A single histidine stands among the helices that form this site on a phage integrase family site-specific recombinase from Dehalococcoides. The binder is a nanobody, numbered sequentially along the chain shown rather than by an antibody scheme. Every structure and outcome here is a model's prediction, untested by experiment.

The target: MSYRLSTQKSHDCSNIASYLLTAENNLEKSLASFLLVCKVGQLSPATIHNYSYMVGKFIAFCSRNGVIKPPQITQLVVCLFIQELQETNSAQSVLDYFKQVRRFINWLIENDQITTYPLKNIRLPKVPRKIIQPFNKEQC

The starting nanobody: EVQLVESGGGLVQAGGSLRLSCVASGIILSSYNTAWYRQPPGNERDWVATIHLIVTIDADSVKGRFTVSRDNAKNTLYLQMNSLEPEDTATYYCWDQGYSIWGQGTLVTVSS

Co-folded model of the target and the binder:
Amino acid sequence: MSYRLSTQKSHDCSNIASYLLTAENNLEKSLASFLLVCKVGQLSPATIHNYSYMVGKFIAFCSRNGVIKPPQITQLVVCLFIQELQETNSAQSVLDYFKQVRRFINWLIENDQITTYPLKNIRLPKVPRKIIQPFNKEQC
Amino acid sequence: EVQLVESGGGLVQAGGSLRLSCVASGIILSSYNTAWYRQPPGNERDWVATIHLIVTIDADSVKGRFTVSRDNAKNTLYLQMNSLEPEDTATYYCWDQGYSIWGQGTLVTVSS
Repeated sequence: MSYRLSTQKSHDCSNIASYLLTAENNLEKSLASFLLVCKVGQLSPATIHNYSYMVGKFIAFCSRNGVIKPPQITQLVVCLFIQELQETNSAQSVLDYFKQVRRFINWLIENDQITTYPLKNIRLPKVPRKIIQPFNKEQC
Repeated sequence: EVQLVESGGGLVQAGGSLRLSCVASGIILSSYNTAWYRQPPGNERDWVATIHLIVTIDADSVKGRFTVSRDNAKNTLYLQMNSLEPEDTATYYCWDQGYSIWGQGTLVTVSS
């Protein structure tokens, strides 16, 4: 590993590290950090865009409901998000959103941004190959 | 009151360059994901590029040719488009995720 490459990467990594160190309990910064980790992990742009779009929609929903820091995410706010999605989305699309949001929340746990798992009592609905059932409030 | 206004579109020859601007009012772009989309004539709207804080993500179809950036002081999103091809002909839209709003669009026509 060359020292010059480390220096250039260190400057870029220093900017990333500085951003991550200041990625306080703000969900927008947490999402940006998550997307950056996905980009470094060489996930496809389409995959990263999908996370950005779907988790970003969740973060925007949270913000409108006064949830701006990771520890404020509750089972209730996730259920309310799912209900809003069900008004305009197919059951498969709702499931896709939930899976993306779950991946982000798992990442928050893995990175010590939250200590309580807010999805503990939320069961993922089973989607048969041909029949798609919406996520309903009895499962919350 | 909350608006996104695109500008900078026009007619350009293949191989040329354009810079699109999207000026936001009523929101602060640095607080939300913002993106460029395009709708080619007679086709569906396609994602082009996204910026979230310091992270940028570009669609494969424009990778290496287009650059998204943001000027926070001017509350403006940019799309620098280089090496334009006729297939880039589309109406280009700015989109803000926080308010789920679109701009009116700016037409880019690339002639051969």

We begin with H52->K. This CDR2 histidine hydrogen-bonds to the backbone of target E28 and rests against L31, A32 and L35. The swap is predicted to make the nanobody bind far worse, so the starting design remains the incumbent, our best so far. No reliable pose emerges. A flexible, charged lysine probably cannot replace a ring that both packs and hydrogen-bonds.

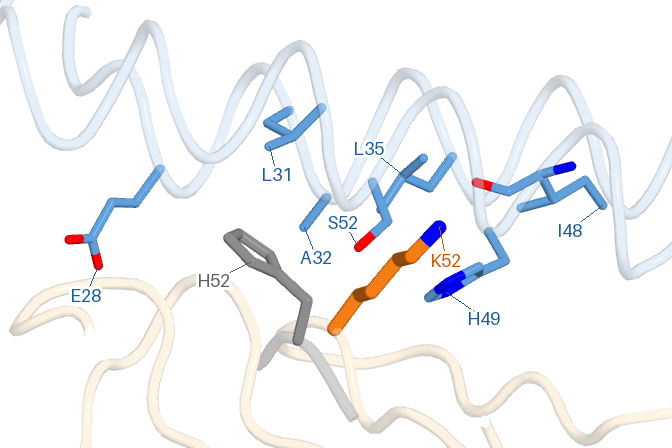
H52->K laid onto the earlier pose near target E28, L31, A32 and L35, with the old side chain gray, the new orange and target residues blue. Dashes in these pictures mark polar contacts in a single prediction; the text goes by what most predictions agree on, which may be fewer bonds.

Y32->G removes a CDR1 ring that leans on target E28. With it applied, predicted binding is enhanced, and this variant becomes the incumbent. Glycine hardly reaches E28, but binder H52 gains another hydrogen bond to that glutamate, while binder V55 loses target L36. The tyrosine may have hindered the fit around E28.

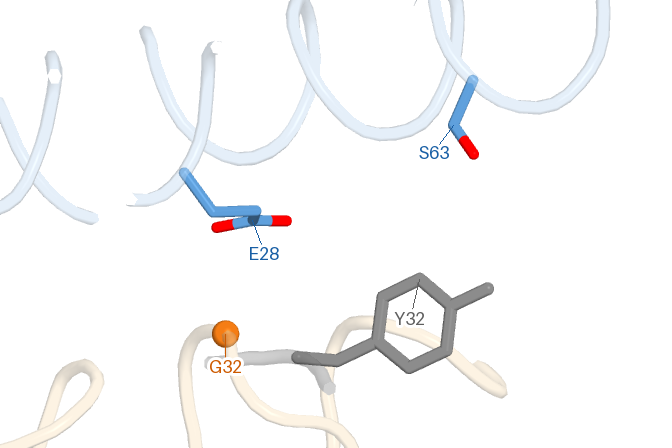
Y32->G beside target E28 and S63.

I57->W enlarges a CDR2 residue that sits against target P45 and I48. Modelling suggests much poorer binding, and the swap is dropped. The complex cannot be placed with confidence, likely because the indole is too bulky for this spot.

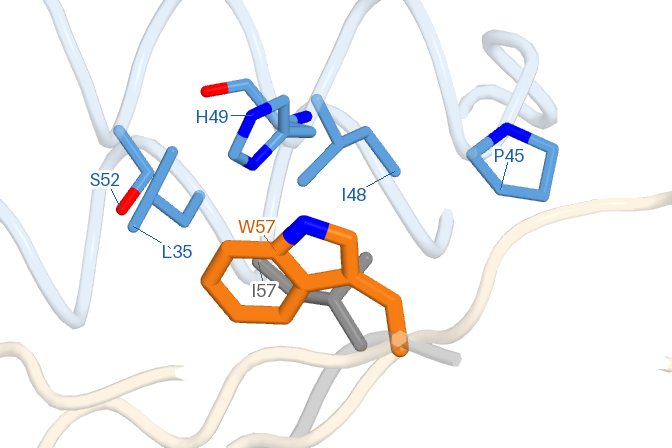
I57->W near target P45, I48 and H49.

G32->I puts a side chain back where glycine only grazes target E28. It is predicted to leave binding about unchanged, so glycine stays. Isoleucine contacts target E28, G56 and I59, but binder H52 loses its added bond to E28. The gain and loss may cancel; evidently the position need not be tiny.

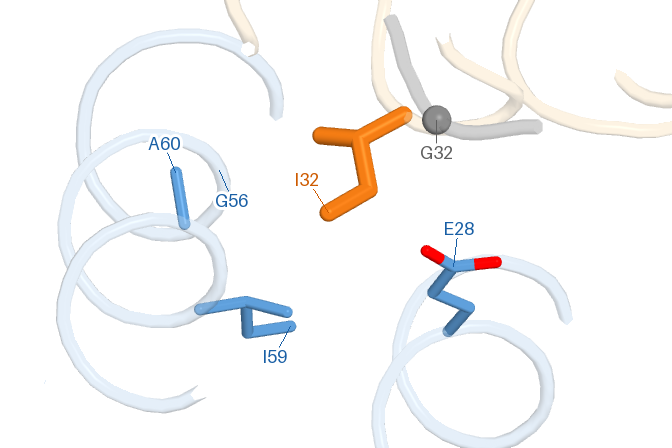
G32->I with target E28, G56, I59 and A60.

G32->K + T56->D changes that same glycine and a CDR2 threonine whose backbone hydrogen-bonds to target K39. In the model, this variant falls far short of the incumbent and is discarded. The lysine scarcely meets target E28, while the aspartate keeps the backbone bond and adds a salt bridge to K39. Binder L53 and I54 also pick up target L20. These contacts don't explain the loss, and neither swap can be blamed alone.

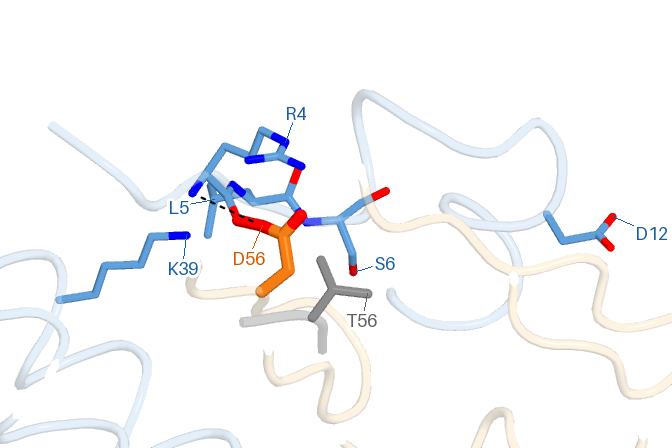
T56->D with target K39, R4 and D12.

N33->T + I54->E replaces a CDR1 asparagine that hydrogen-bonds to target S52, through both side chain and backbone, and a CDR2 isoleucine lying on target I16 and Y19. The computed verdict is improvement, and both swaps are carried forward. The threonine only brushes target L31 and S52, and the glutamate only brushes I16. Elsewhere, binder T50 gains a hydrogen bond to target H49, and binder Q97 settles against target K57. The benefit may come from this reseating, though we cannot say which swap drives it.

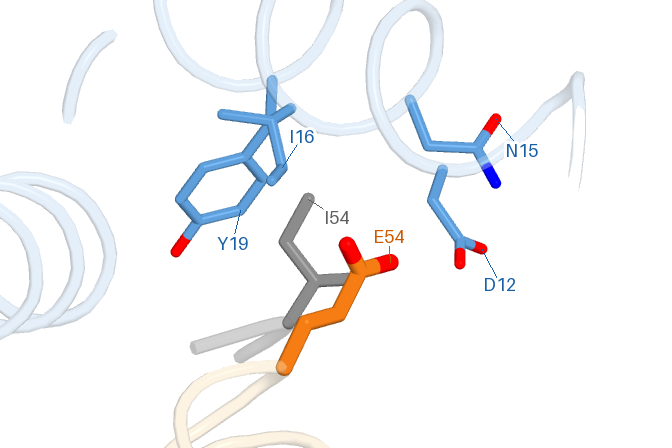
I54->E near target D12, N15, I16 and Y19.

L53->K alters a CDR2 leucine nestled against target Y19, E28, K29 and A32. It is predicted to make the nanobody bind much worse, and leucine stays. The model finds no convincing pose. Despite the nearby E28, a charge probably suits this spot poorly, with target K29 close by and nonpolar surface to cover.

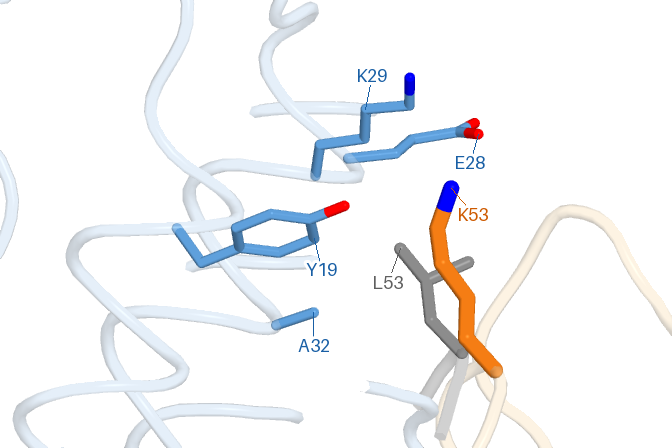
L53->K among target Y19, E28, K29 and A32.

G32->M + T50->K changes the glycine skimming target E28 and the CDR2 threonine bonded to target H49. With both applied, expected binding is sharply reduced, so neither is kept. There is no trustworthy pose to inspect. Since isoleucine was tolerated at binder position 32, I suspect the lysine, but the pair doesn't prove it.

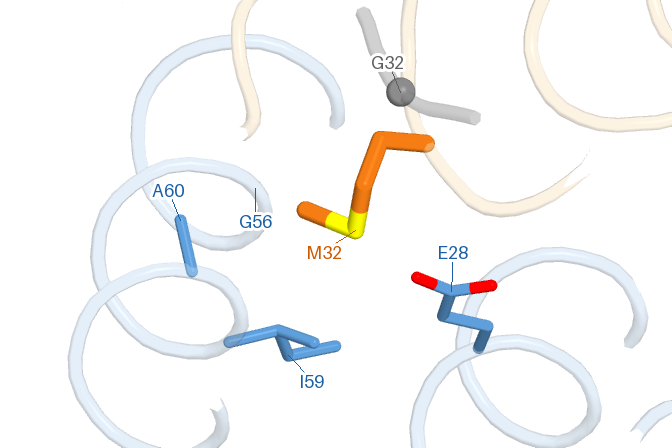
G32->M near target E28, G56, I59 and A60.

V55->Y puts an aromatic ring where a CDR2 valine touches target A32. The calculation suggests far poorer binding, and we keep valine. No dependable pose results, plausibly because tyrosine needs more room than this helix face offers.

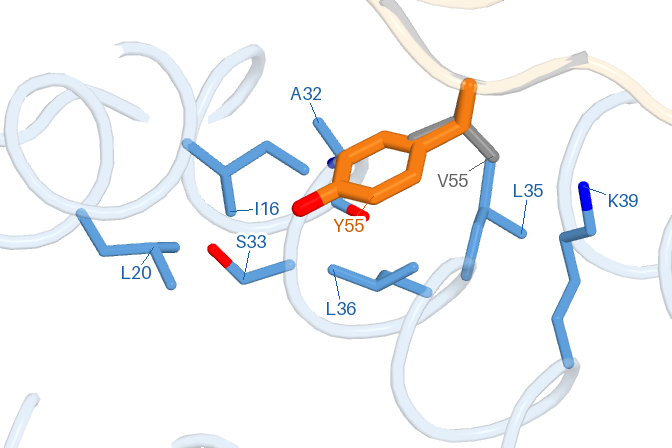
V55->Y laid onto the earlier pose near target A32, L35 and L36.

I57->A trims the isoleucine lying on target P45 and I48. It is predicted to weaken binding and is set aside. Alanine still reaches both residues, and binder W47 and T56 add contacts, but binder D60 loses target P45 and binder L53 loses target E28. A methyl group probably underfills the space that tryptophan seemed to overfill.

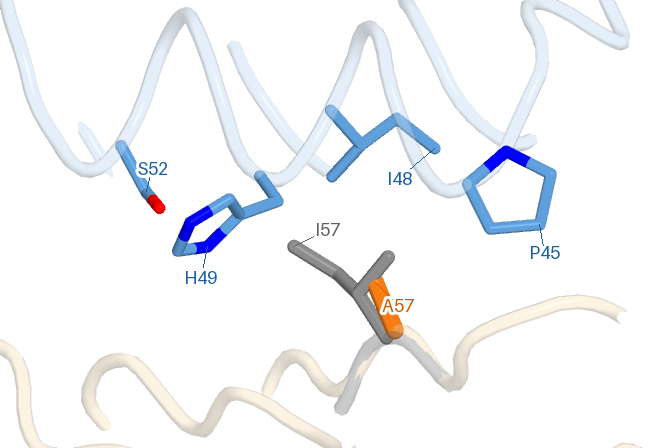
I57->A with target P45, I48, H49 and S52.

T50->L takes away the threonine that hydrogen-bonds to target H49. The variant's modelled binding badly underperforms the incumbent's, so threonine remains. Its placement is too uncertain to read. Leucine is larger and has no hydroxyl, and either difference could matter beside the histidine.

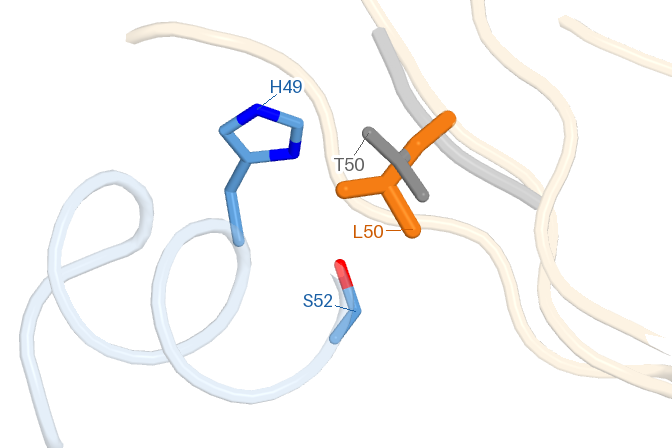
T50->L laid onto the earlier pose beside target H49 and S52.

T50->Y + I57->V changes both that partner of target H49 and the isoleucine on target P45 and I48. The predicted verdict is severe impairment, and the incumbent stands. Valine retains both contacts, and tyrosine lies against target H49 and Y53. However, the hydrogen bonds to H49 from binder positions 37, 47 and 50 all disappear, and binder D60 leaves target P45. The ring may disrupt that polar network, although the valine's share is unknown.

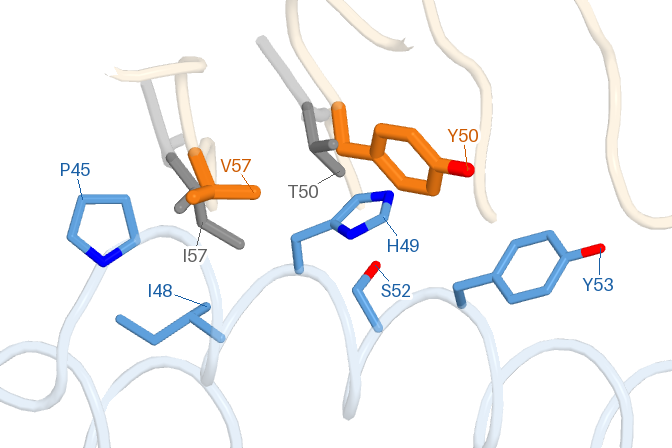
T50->Y + I57->V with target P45, I48, H49, S52 and Y53.

V55->L adds one carbon to the valine touching target A32. It is predicted to make the nanobody bind far worse and is not retained. Leucine contacts target L35 and L36 instead of A32. That hardly explains so large a drop, but together with the tyrosine result it suggests little tolerance for anything bigger than valine.

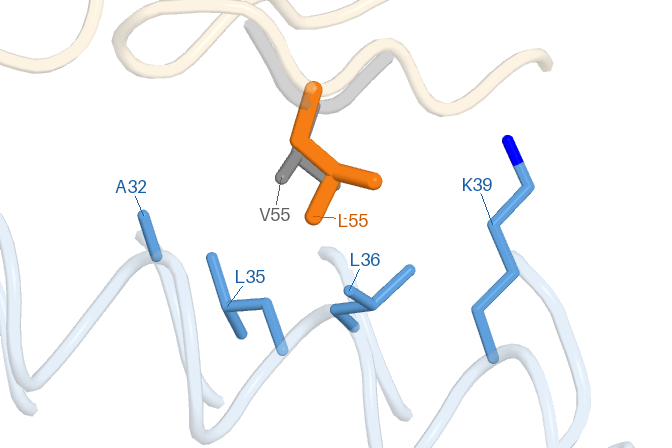
V55->L with target A32, L35, L36 and K39.

Q97->N shortens a CDR3 glutamine that hydrogen-bonds to the backbone of target Y53 and lies against Y53, G56 and K57. With this swap, computed binding is enhanced, giving a new incumbent. Asparagine gives up G56, keeps the other contacts and adds a hydrogen bond from its own backbone to target K57. Binder S100 also bonds to K57, and binder T33 now packs against target S52. The shorter amide probably lets the loop sit closer.

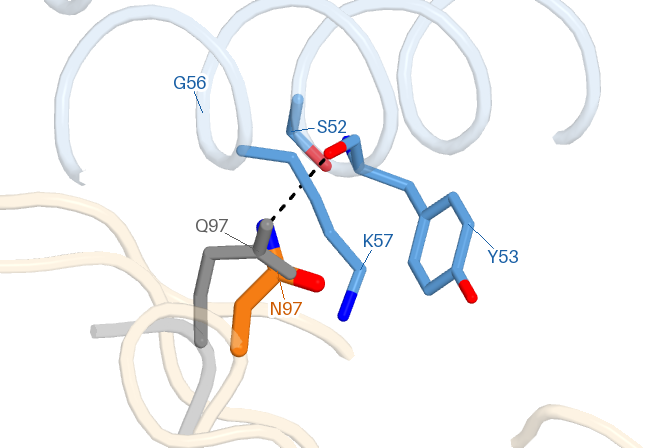
Q97->N with target S52, Y53, G56 and K57.

D58->N + N97->D changes a CDR2 aspartate that skims target P45 and the asparagine engaging target Y53 and K57. Modelling suggests much poorer binding, and both are dropped. No credible pose is found. Aspartate lacks the amide that can donate a hydrogen bond to a backbone carbonyl, which may matter at target Y53, but the swaps were not tested separately.

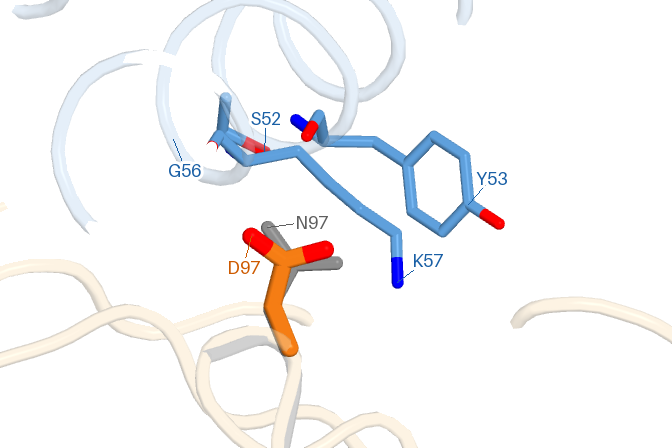
N97->D laid onto the earlier pose near target Y53, G56 and K57.

T50->N + H52->R replaces the threonine bonded to target H49 and the histidine engaging target E28, L31, A32 and L35. The pair is predicted to weaken binding greatly and is discarded. The model cannot settle on a pose. Either swap could be responsible, since each position has already fared badly when changed alone.

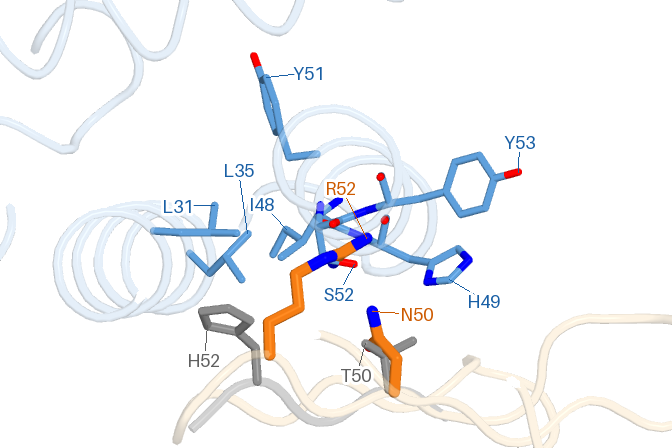
T50->N + H52->R laid onto the earlier pose near target L31, L35, H49 and S52.

The best design overall carries Y32->G + N33->T + I54->E + Q97->N. It is predicted to bind far better than the start, with a confidently modelled interface.

Its sequence: EVQLVESGGGLVQAGGSLRLSCVASGIILSSGTTAWYRQPPGNERDWVATIHLEVTIDADSVKGRFTVSRDNAKNTLYLQMNSLEPEDTATYYCWDNGYSIWGQGTLVTVSS

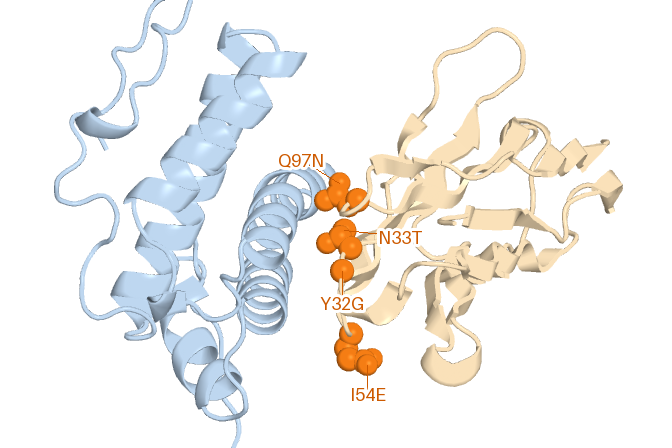
The whole final complex, with the target pale blue, the binder pale orange and side chains that differ from the start as orange spheres.

The predictions favor a binder that surrounds target H49 with hydrogen bonds, here from framework Y37 and W47 and a small hydroxyl-bearing residue, T50. They favor histidine at binder position 52, bonding to target E28 while covering L31, A32 and L35. Aliphatic side chains of the right size do the packing: binder L53 on target K29 and A32, binder V55 on target A32 and L35, and binder I57 on target P45 and I48. In CDR3, W95 rests on target Y53, a short neutral amide at 97 bonds to that tyrosine's backbone, and both N97 and S100 engage target K57. Binder position 32 does as well with glycine as with isoleucine.

The models argue against lysine at binder positions 52 and 53, larger residues at 50 and 55, and either tryptophan or alanine at 57. Extra contacts, even a salt bridge to target K39, do not guarantee better predicted binding.